The target is a PAS domain-containing sensor histidine kinase from Methylococcaceae.

Target sequence: MKMESQEGIWVTDTDWVIFKVNQAFTHITGFSTAEALGQTPNLLRSERHDQGFYAALWHNVNTTGAWQGEIWNRRKNGEDYPAWTSITAVYGDDGAVIYYVGMQSDISQQKTAAAPIEQGLS

Starting nanobody binder, numbered sequentially along the chain: QVQLVETGGGSVQAGDSLTLSCAASERISSPNVTGWYRQVPGKEREPVAALINRSGVTNYADSVEGRFTISRDNAKNTMYLRMSSLKPEDTAVYYCAALRIISPGEPTEYWGQGTQVTVSS

Computed backbone of the complex, before any changes:
């Protein structure tokens, strides 16, 4: 059985430049490795969040080393999708950040499967 | 006004080599990422090669890997794309691009105007 819900992973240097992604990332986002490497995670930005949302997210990562939450991303084909996202700083031996790692689970299927019921129950 | 200038384009025969240059203005010296893109009329612009300054990582499109080499001369603030074993399908307008990152939410992209490469069979 193939891992259909494997987490998409990106890794950046301290300038937030993506230098590594996994295959799940390319499957989920529609961006190839060649398209993603050399970009920042803004590659996935949707219009569902304002500038303040992203500023607070990056501030938390820079100050506490982590952030978790739901982010509405945008695939290469323009489709917005919700992803449960974990972003963490990785520290070297001297305690300085050396990488940032982002992991995302595409939760669009969970959202579409949970259609609201507004009428009488059975 | 113009911050990236491509040179070195032209017409060549299949199997030939060609080197493109991208000179950057002093305003965008030491970009975080530099790269080459190409566009064939009627198609979307596609990535060709990228160089990540901090890590030194290079990345190539599958169609050019092993034939193209991206490099940089820091003293001249100039990036190069060395293209060998050229094929007719490499015919396109080639664009130089650079990325400056002040904060993770605010990358700035810079683009050149493009240089034509034509490869005859």
């Amino acid at each position: 059985m193939k891992m259909e819900s494997q987490e998409g992973i990106w890794v950046t240097d301290t300038d937030w430049v993506i230098f590594k992604v996994n295959q799940a990332f390319t499957h989920i986002t529609g961006f190839s490795t060649a398209e993603a490497l050399g970009q920042t995670p803004n590659l996935l930005r949707s219009e569902r969040h304002d500038q303040g949302f992203y500023a607070a997210l990056w501030h938390n990562v820079n100050t506490t080393g982590a952030w978790q939450g739901e982010i509405w991303n945008r695939r290469k084909n323009g489709e917005d999708y919700p992803a449960w996202t974990s972003i963490t700083a990785v520290y070297g031996d001297d305690g300085a950040v050396i990488y940032y790692v982002g992991m995302q689970s595409d939760i669009s299927q969970q959202k579409t499967a949970a259609a609201p019921i507004e009428q009488g129950l059975s | 006004q113009v911050q990236l200038v491509e040179t070195g384009g032209g017409s060549v025969q299949a199997g030939d080599s060609l080197t493109l240059s991208c000179a950057a203005s002093e305003r965008i010296s030491s970009p975080n990422v530099t790269g080459w893109y190409r566009q064939v009329p009627g198609k979307e612009r596609e990535p060709v090669a990228a160089l990540i300054n901090r890590s030194g990582v290079t990345n190539y499109a599958d169609s050019v890997e092993g034939r193209f080499t991206i490099s940089r001369d820091n003293a001249k603030n100039t990036m190069y794309l060395r293209m060998s074993s050229l094929k007719p399908e490499d015919t396109a307008v080639y664009y130089c691009a650079a990325l400056r990152i002040i904060s993770p939410g605010e990358p700035t992209e810079y683009w050149g105007q493009g240089t034509q490469v034509t490869v005859s069979s």

Every structure and outcome here is computed, and none is measured.

The first variant is Glu106Asn, in the binder's CDR3 loop, where the glutamate only grazes target Gln51. Should this substitution be made, recognition of the target is predicted to continue much as before. Asn106 finds no lasting partner, which suggests that the glancing contact is worth little in this setting. The starting design remains the baseline, the best design so far, from which each variant is made and against which it is judged.

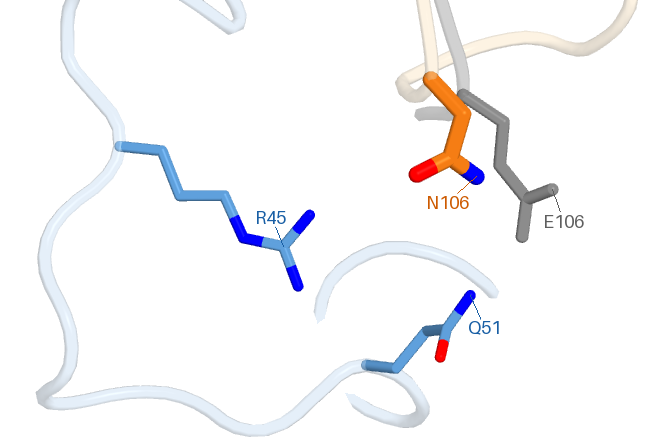
Binder Glu106Asn beside target Arg45 and Gln51, with the old side chain gray, the new one orange and target residues blue. These views use one predicted model apiece and draw its polar contacts as dashes; the text follows the consensus of the predictions, so the two can differ.

Asn32Lys replaces a CDR1 residue that hydrogen-bonds to target Asp15. The substitution seems to diminish predicted affinity and is set aside. The variant cannot be placed reliably on the target, so its contacts are unknown. Lysine might appear a natural partner for aspartate, but it may be too long for a site that asparagine already reaches.

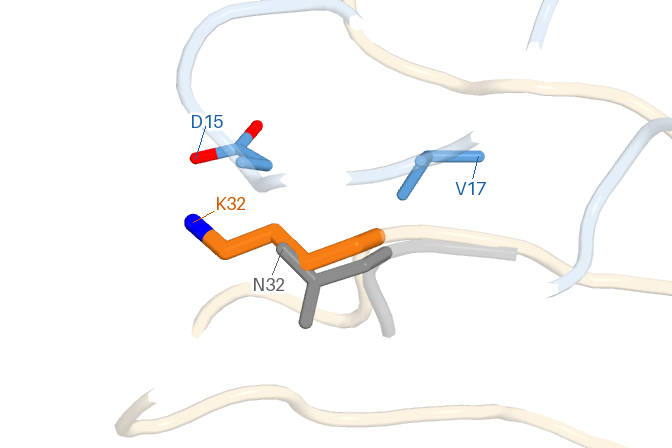
Binder Asn32Lys with target Asp15 and Val17.

Gly105Trp alters a CDR3 glycine whose backbone hydrogen-bonds to target Asn42 and Arg45. The computed verdict is a gain, and the variant becomes the baseline. Trp105 keeps the backbone bond to Arg45, gives up the one to Asn42, and rests against Tyr54 on a target helix. Its broad indole ring probably buries nonpolar surface that glycine leaves uncovered.

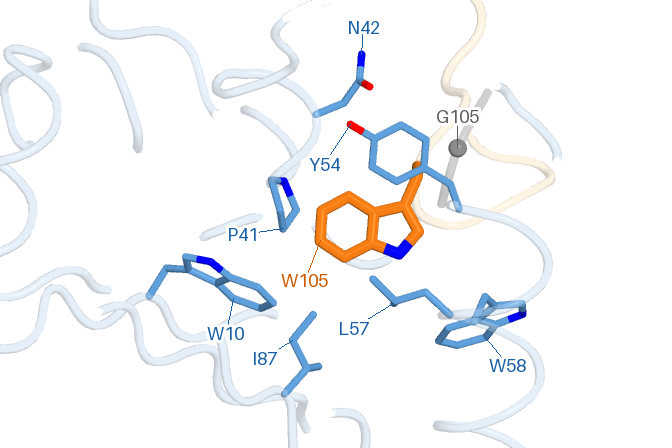
Binder Gly105Trp among target residues including Asn42, Tyr54 and Trp58.

Trp105Leu exchanges that ring, which lies against target Tyr54, for a smaller aliphatic group. Following this substitution, the binder is expected to hold the target less tightly, so tryptophan stays. Leu105 touches target Tyr54 and Ala55, but the backbone bond to Arg45 disappears, and binder Pro107 loses contact with target Asn42. Hydrophobicity alone appears insufficient, and the shape of the ring may help seat the surrounding loop.

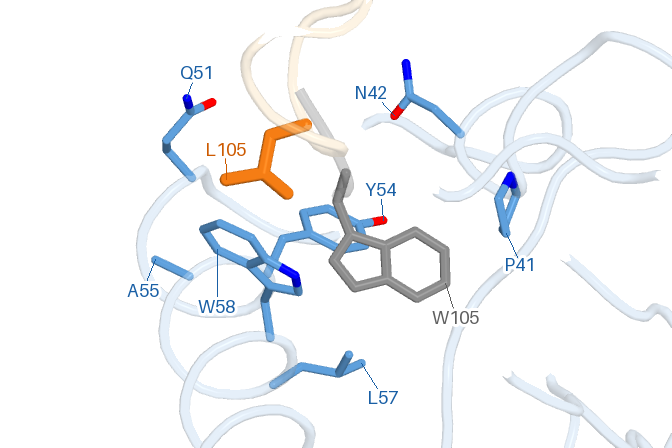
Binder Trp105Leu among target residues including Asn42, Tyr54 and Ala55.

Arg54Leu/Pro104Ala changes two loops at once. In CDR2, Arg54 hydrogen-bonds to target Thr14 and lies against Asp15, forming a salt bridge, while in CDR3, Pro104 nestles against target Trp16 and Trp58. What the pair produces is far weaker predicted binding, and it is discarded. No dependable model of the complex emerges. Losing either the charge pairing or the rigid proline ring could be costly, and this variant cannot separate the two.

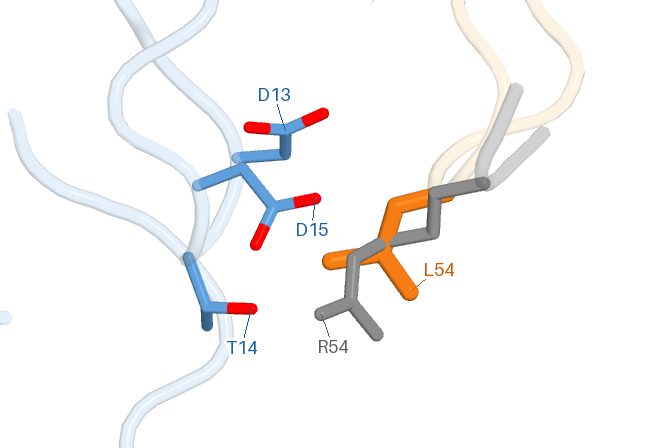
Binder Arg54Leu with target Asp13, Thr14 and Asp15.

Asn32Ser/Ile101Val shortens two binder side chains: Asn32, bonded to target Asp15, and CDR3 Ile101, which touches target Trp16 and Thr40. In this variant, modelled recognition is about the same, and the baseline stands. Ser32 both hydrogen-bonds to Asp15 and sits against it, while Val101 keeps Thr40 and trades Trp16 for Asp15. A small hydroxyl group can apparently do the work of the amide, at least in this pairing.

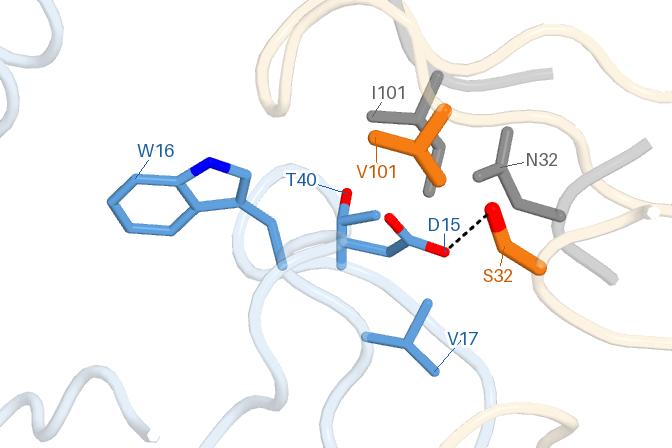
Binder Asn32Ser/Ile101Val with target Asp15, Trp16, Val17 and Thr40.

Ser103Gly removes a CDR3 side chain that has no persistent contact with the target. Should it be made, recognition is predicted to deteriorate sharply, so serine is retained. The variant has no well-defined binding position, and the contacts do not explain the loss. One possibility is that glycine loosens the loop that presents binder Pro104 and Trp105.

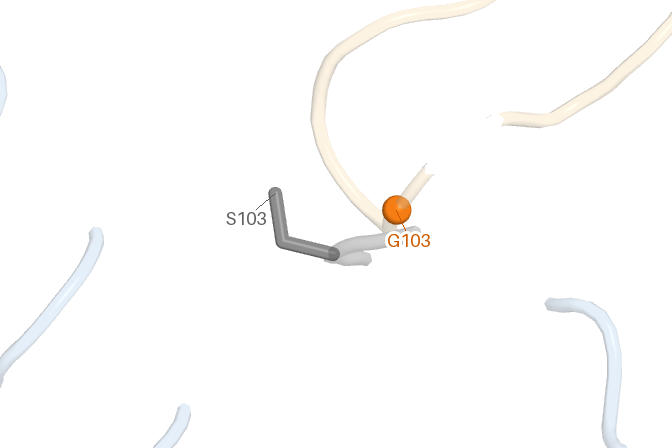
Binder Ser103Gly, with no target residue near enough to be drawn.

Val57Ile lengthens a CDR2 residue that likewise has no regular partner on the target. It seems to enhance predicted affinity and joins the baseline. Ile57 now meets Phe19 on a target strand. The additional carbon probably closes a small gap, bringing a nonpolar side chain within reach of the aromatic ring.

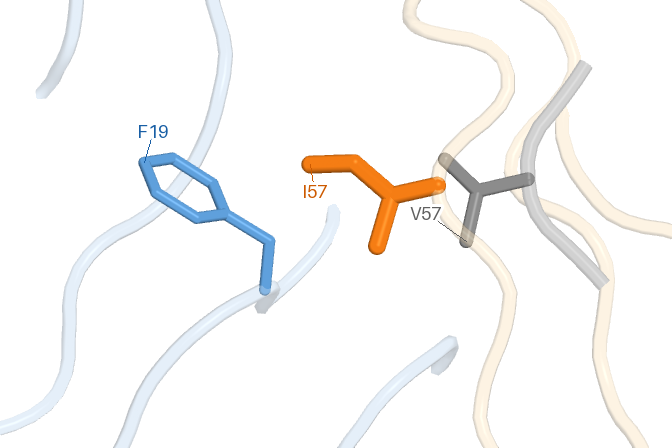
Binder Val57Ile with target Phe19.

Glu109Gln neutralizes a CDR3 residue that brushes target Gln39. The computed verdict is a gain, and the substitution is carried forward. Gln109 still only brushes Gln39, but elsewhere binder Ile101 gains contact with target Trp16, and binder Trp105 with target Gln51. The benefit may be indirect, with removal of the charge letting the loop settle differently.

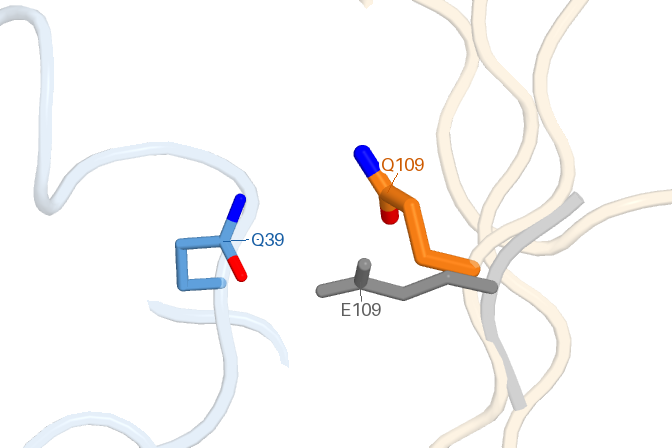
Binder Glu109Gln with target Gln39.

Leu99Asp/Pro107Leu alters two CDR3 residues. Leu99 skims target Gly38, Gln39 and Thr40, and Pro107 sits against target Thr40 and Asn42. Following these substitutions, the binder is expected to bind far less tightly, and neither is kept. Asp99 skims only Gln39, and Leu107 retains only Asn42. New contacts appear, including a backbone bond from binder Pro104 to target Asn42, but binder Asn32, Ile52 and Arg54 lose contacts with target Asp15, Phe19 and Asp13, respectively. A partly buried charge, the loss of proline's rigidity, or both may shift the whole interface.

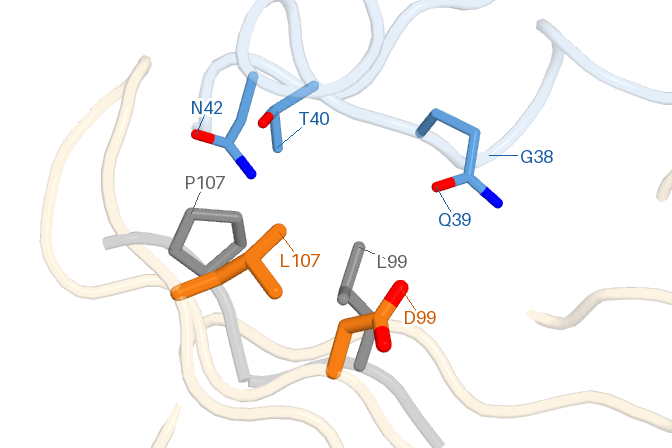
Binder Leu99Asp/Pro107Leu with target Gly38, Gln39, Thr40 and Asn42.

Arg54Leu is next made alone. In the current baseline, the arginine touches target Asp13 and forms a salt bridge with Asp15. What the substitution produces is essentially unaltered predicted binding, and arginine stays. Leu54 lies against both aspartates, so packing seems able to stand in for the salt bridge. This points to Pro104Ala, alone or in combination, as the source of the loss in Arg54Leu/Pro104Ala, although the baseline has since changed.

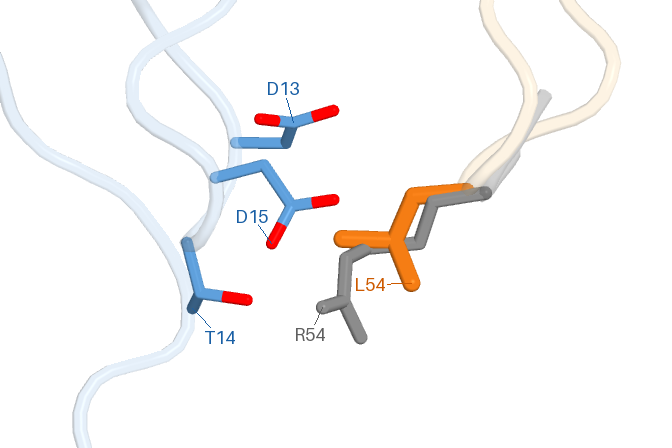
Binder Arg54Leu beside target Asp13, Thr14 and Asp15.

Pro31Phe/Ile101Val replaces a CDR1 proline that makes no sustained target contact and trims the isoleucine touching target Trp16 and Thr40. In this variant, modelled recognition is better, and both substitutions enter the baseline. Phe31 has no stable partner either, and Val101 keeps only Thr40, so the contacts leave the gain unexplained. Neither substitution has been tested alone, and the credit belongs to the pair.

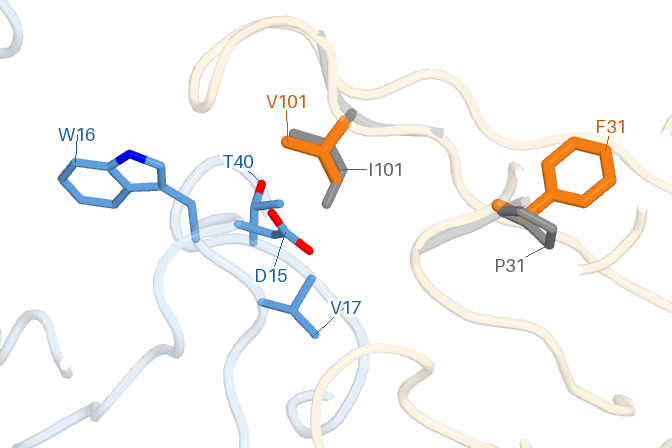
Binder Pro31Phe/Ile101Val with target Asp15, Trp16, Val17 and Thr40.

Arg54Ile/Glu106Asp changes the binder arginine that engages target Asp13, Thr14 and Asp15, along with a glutamate that by now rests on target Gln51 and hydrogen-bonds to it. Should both be made, recognition is predicted to deteriorate, so the baseline holds. Ile54 touches the two aspartates without the hydrogen bond or salt bridge, and Asp106 leaves Gln51, merely grazing target Asn42 and Arg45. Binder Trp105 also exchanges target Ala55 and Trp58 for Pro41. Since leucine is tolerated at position 54, the shorter reach of aspartate is a plausible cause, though the branching of isoleucine could also matter.

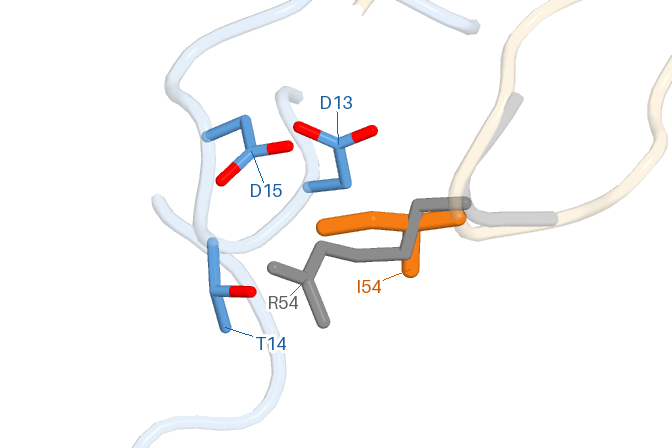
Binder Arg54Ile with target Asp13, Thr14 and Asp15.

Asn59Ser shortens a CDR2 residue lying against target Leu37. It seems to leave predicted affinity intact, and the baseline is unchanged. Ser59 makes the same contact, which suggests that the amide is not required there.

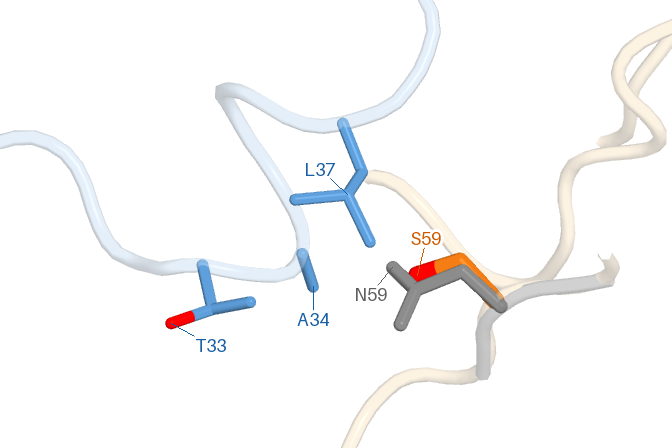
Binder Asn59Ser with target Thr33, Ala34 and Leu37.

Asn32Tyr/Glu106Asp replaces binder residues that touch and hydrogen-bond to target Asp15 and Gln51, respectively. The computed verdict is a large loss, and the pair is dropped. The modelled complex is too uncertain to reveal new contacts. Crowding by tyrosine would agree with the results for lysine and serine at position 32, but Glu106Asp occurs in both this and an earlier unfavorable pair and may share the blame.

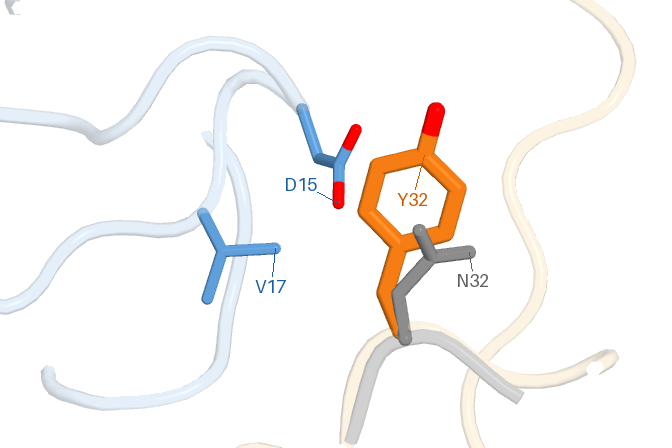
Binder Asn32Tyr, overlaid on the baseline's pose, with target Asp15 and Val17.

Arg54Lys keeps the positive charge of the binder residue facing target Asp13, Thr14 and Asp15. Following this substitution, the binder is expected to bind about as tightly as the baseline, which is retained. Lys54 preserves the hydrogen bond to Thr14 and both the packing and salt bridge with Asp15, losing only Asp13. The guanidinium group of arginine thus appears dispensable.

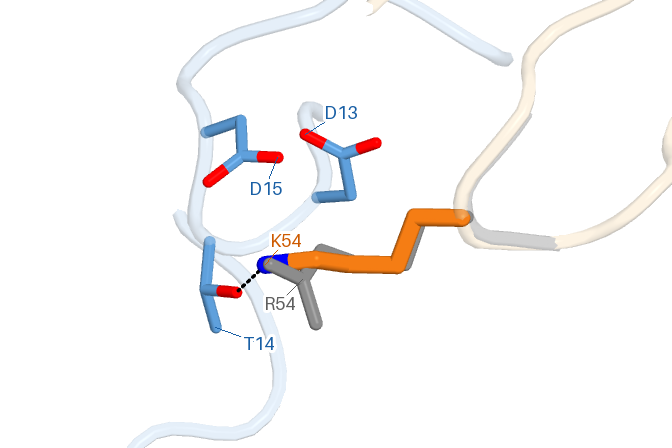
Binder Arg54Lys with target Asp13, Thr14 and Asp15.

The best design overall is Pro31Phe/Val57Ile/Ile101Val/Gly105Trp/Glu109Gln. It is predicted to bind far better than the starting nanobody, and its interface is modelled with confidence.

Final sequence: QVQLVETGGGSVQAGDSLTLSCAASERISSFNVTGWYRQVPGKEREPVAALINRSGITNYADSVEGRFTISRDNAKNTMYLRMSSLKPEDTAVYYCAALRVISPWEPTQYWGQGTQVTVSS

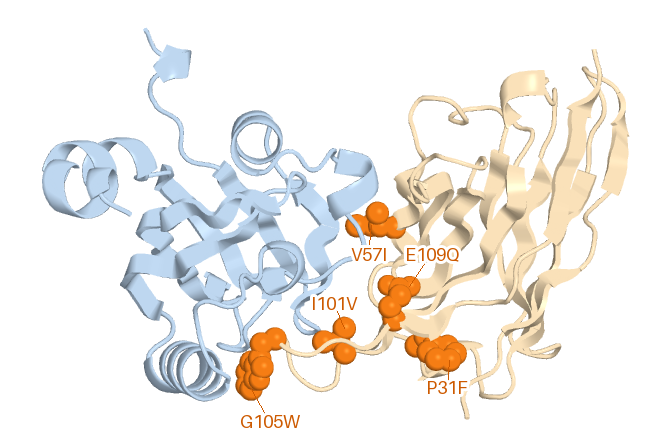
The final complex, with the target pale blue, the binder pale orange and the side chains that differ from the start as orange spheres.

Against this target, the predictions favor a CDR3 with tryptophan at position 105, covering target Tyr54, Ala55 and Trp58 while its backbone bonds to Arg45. Around it, they support keeping Pro104 against target Trp16 and Trp58, Glu106 within reach of target Gln51, and Pro107 against target Thr40 and Asn42, although that support comes from paired substitutions. Neutral glutamine is preferred to glutamate at binder position 109, and Phe31 and Val101 are favored together.

Elsewhere, the modelled interface uses nonpolar binder residues Val33, Ile52 and Ile57 to cover target Val17 and Phe19, with framework Tyr37 bonding to target Gln39. Near target Asp15, binder position 32 appears to need a small hydrogen-bonding side chain, whereas position 54 accepts arginine, lysine or leucine. The predictions argue against lysine at binder position 32, glycine at 103 and leucine at 105, and against the tested pairs that put tyrosine at 32, put aspartate at 99 or 106, or remove the proline at 104 or 107.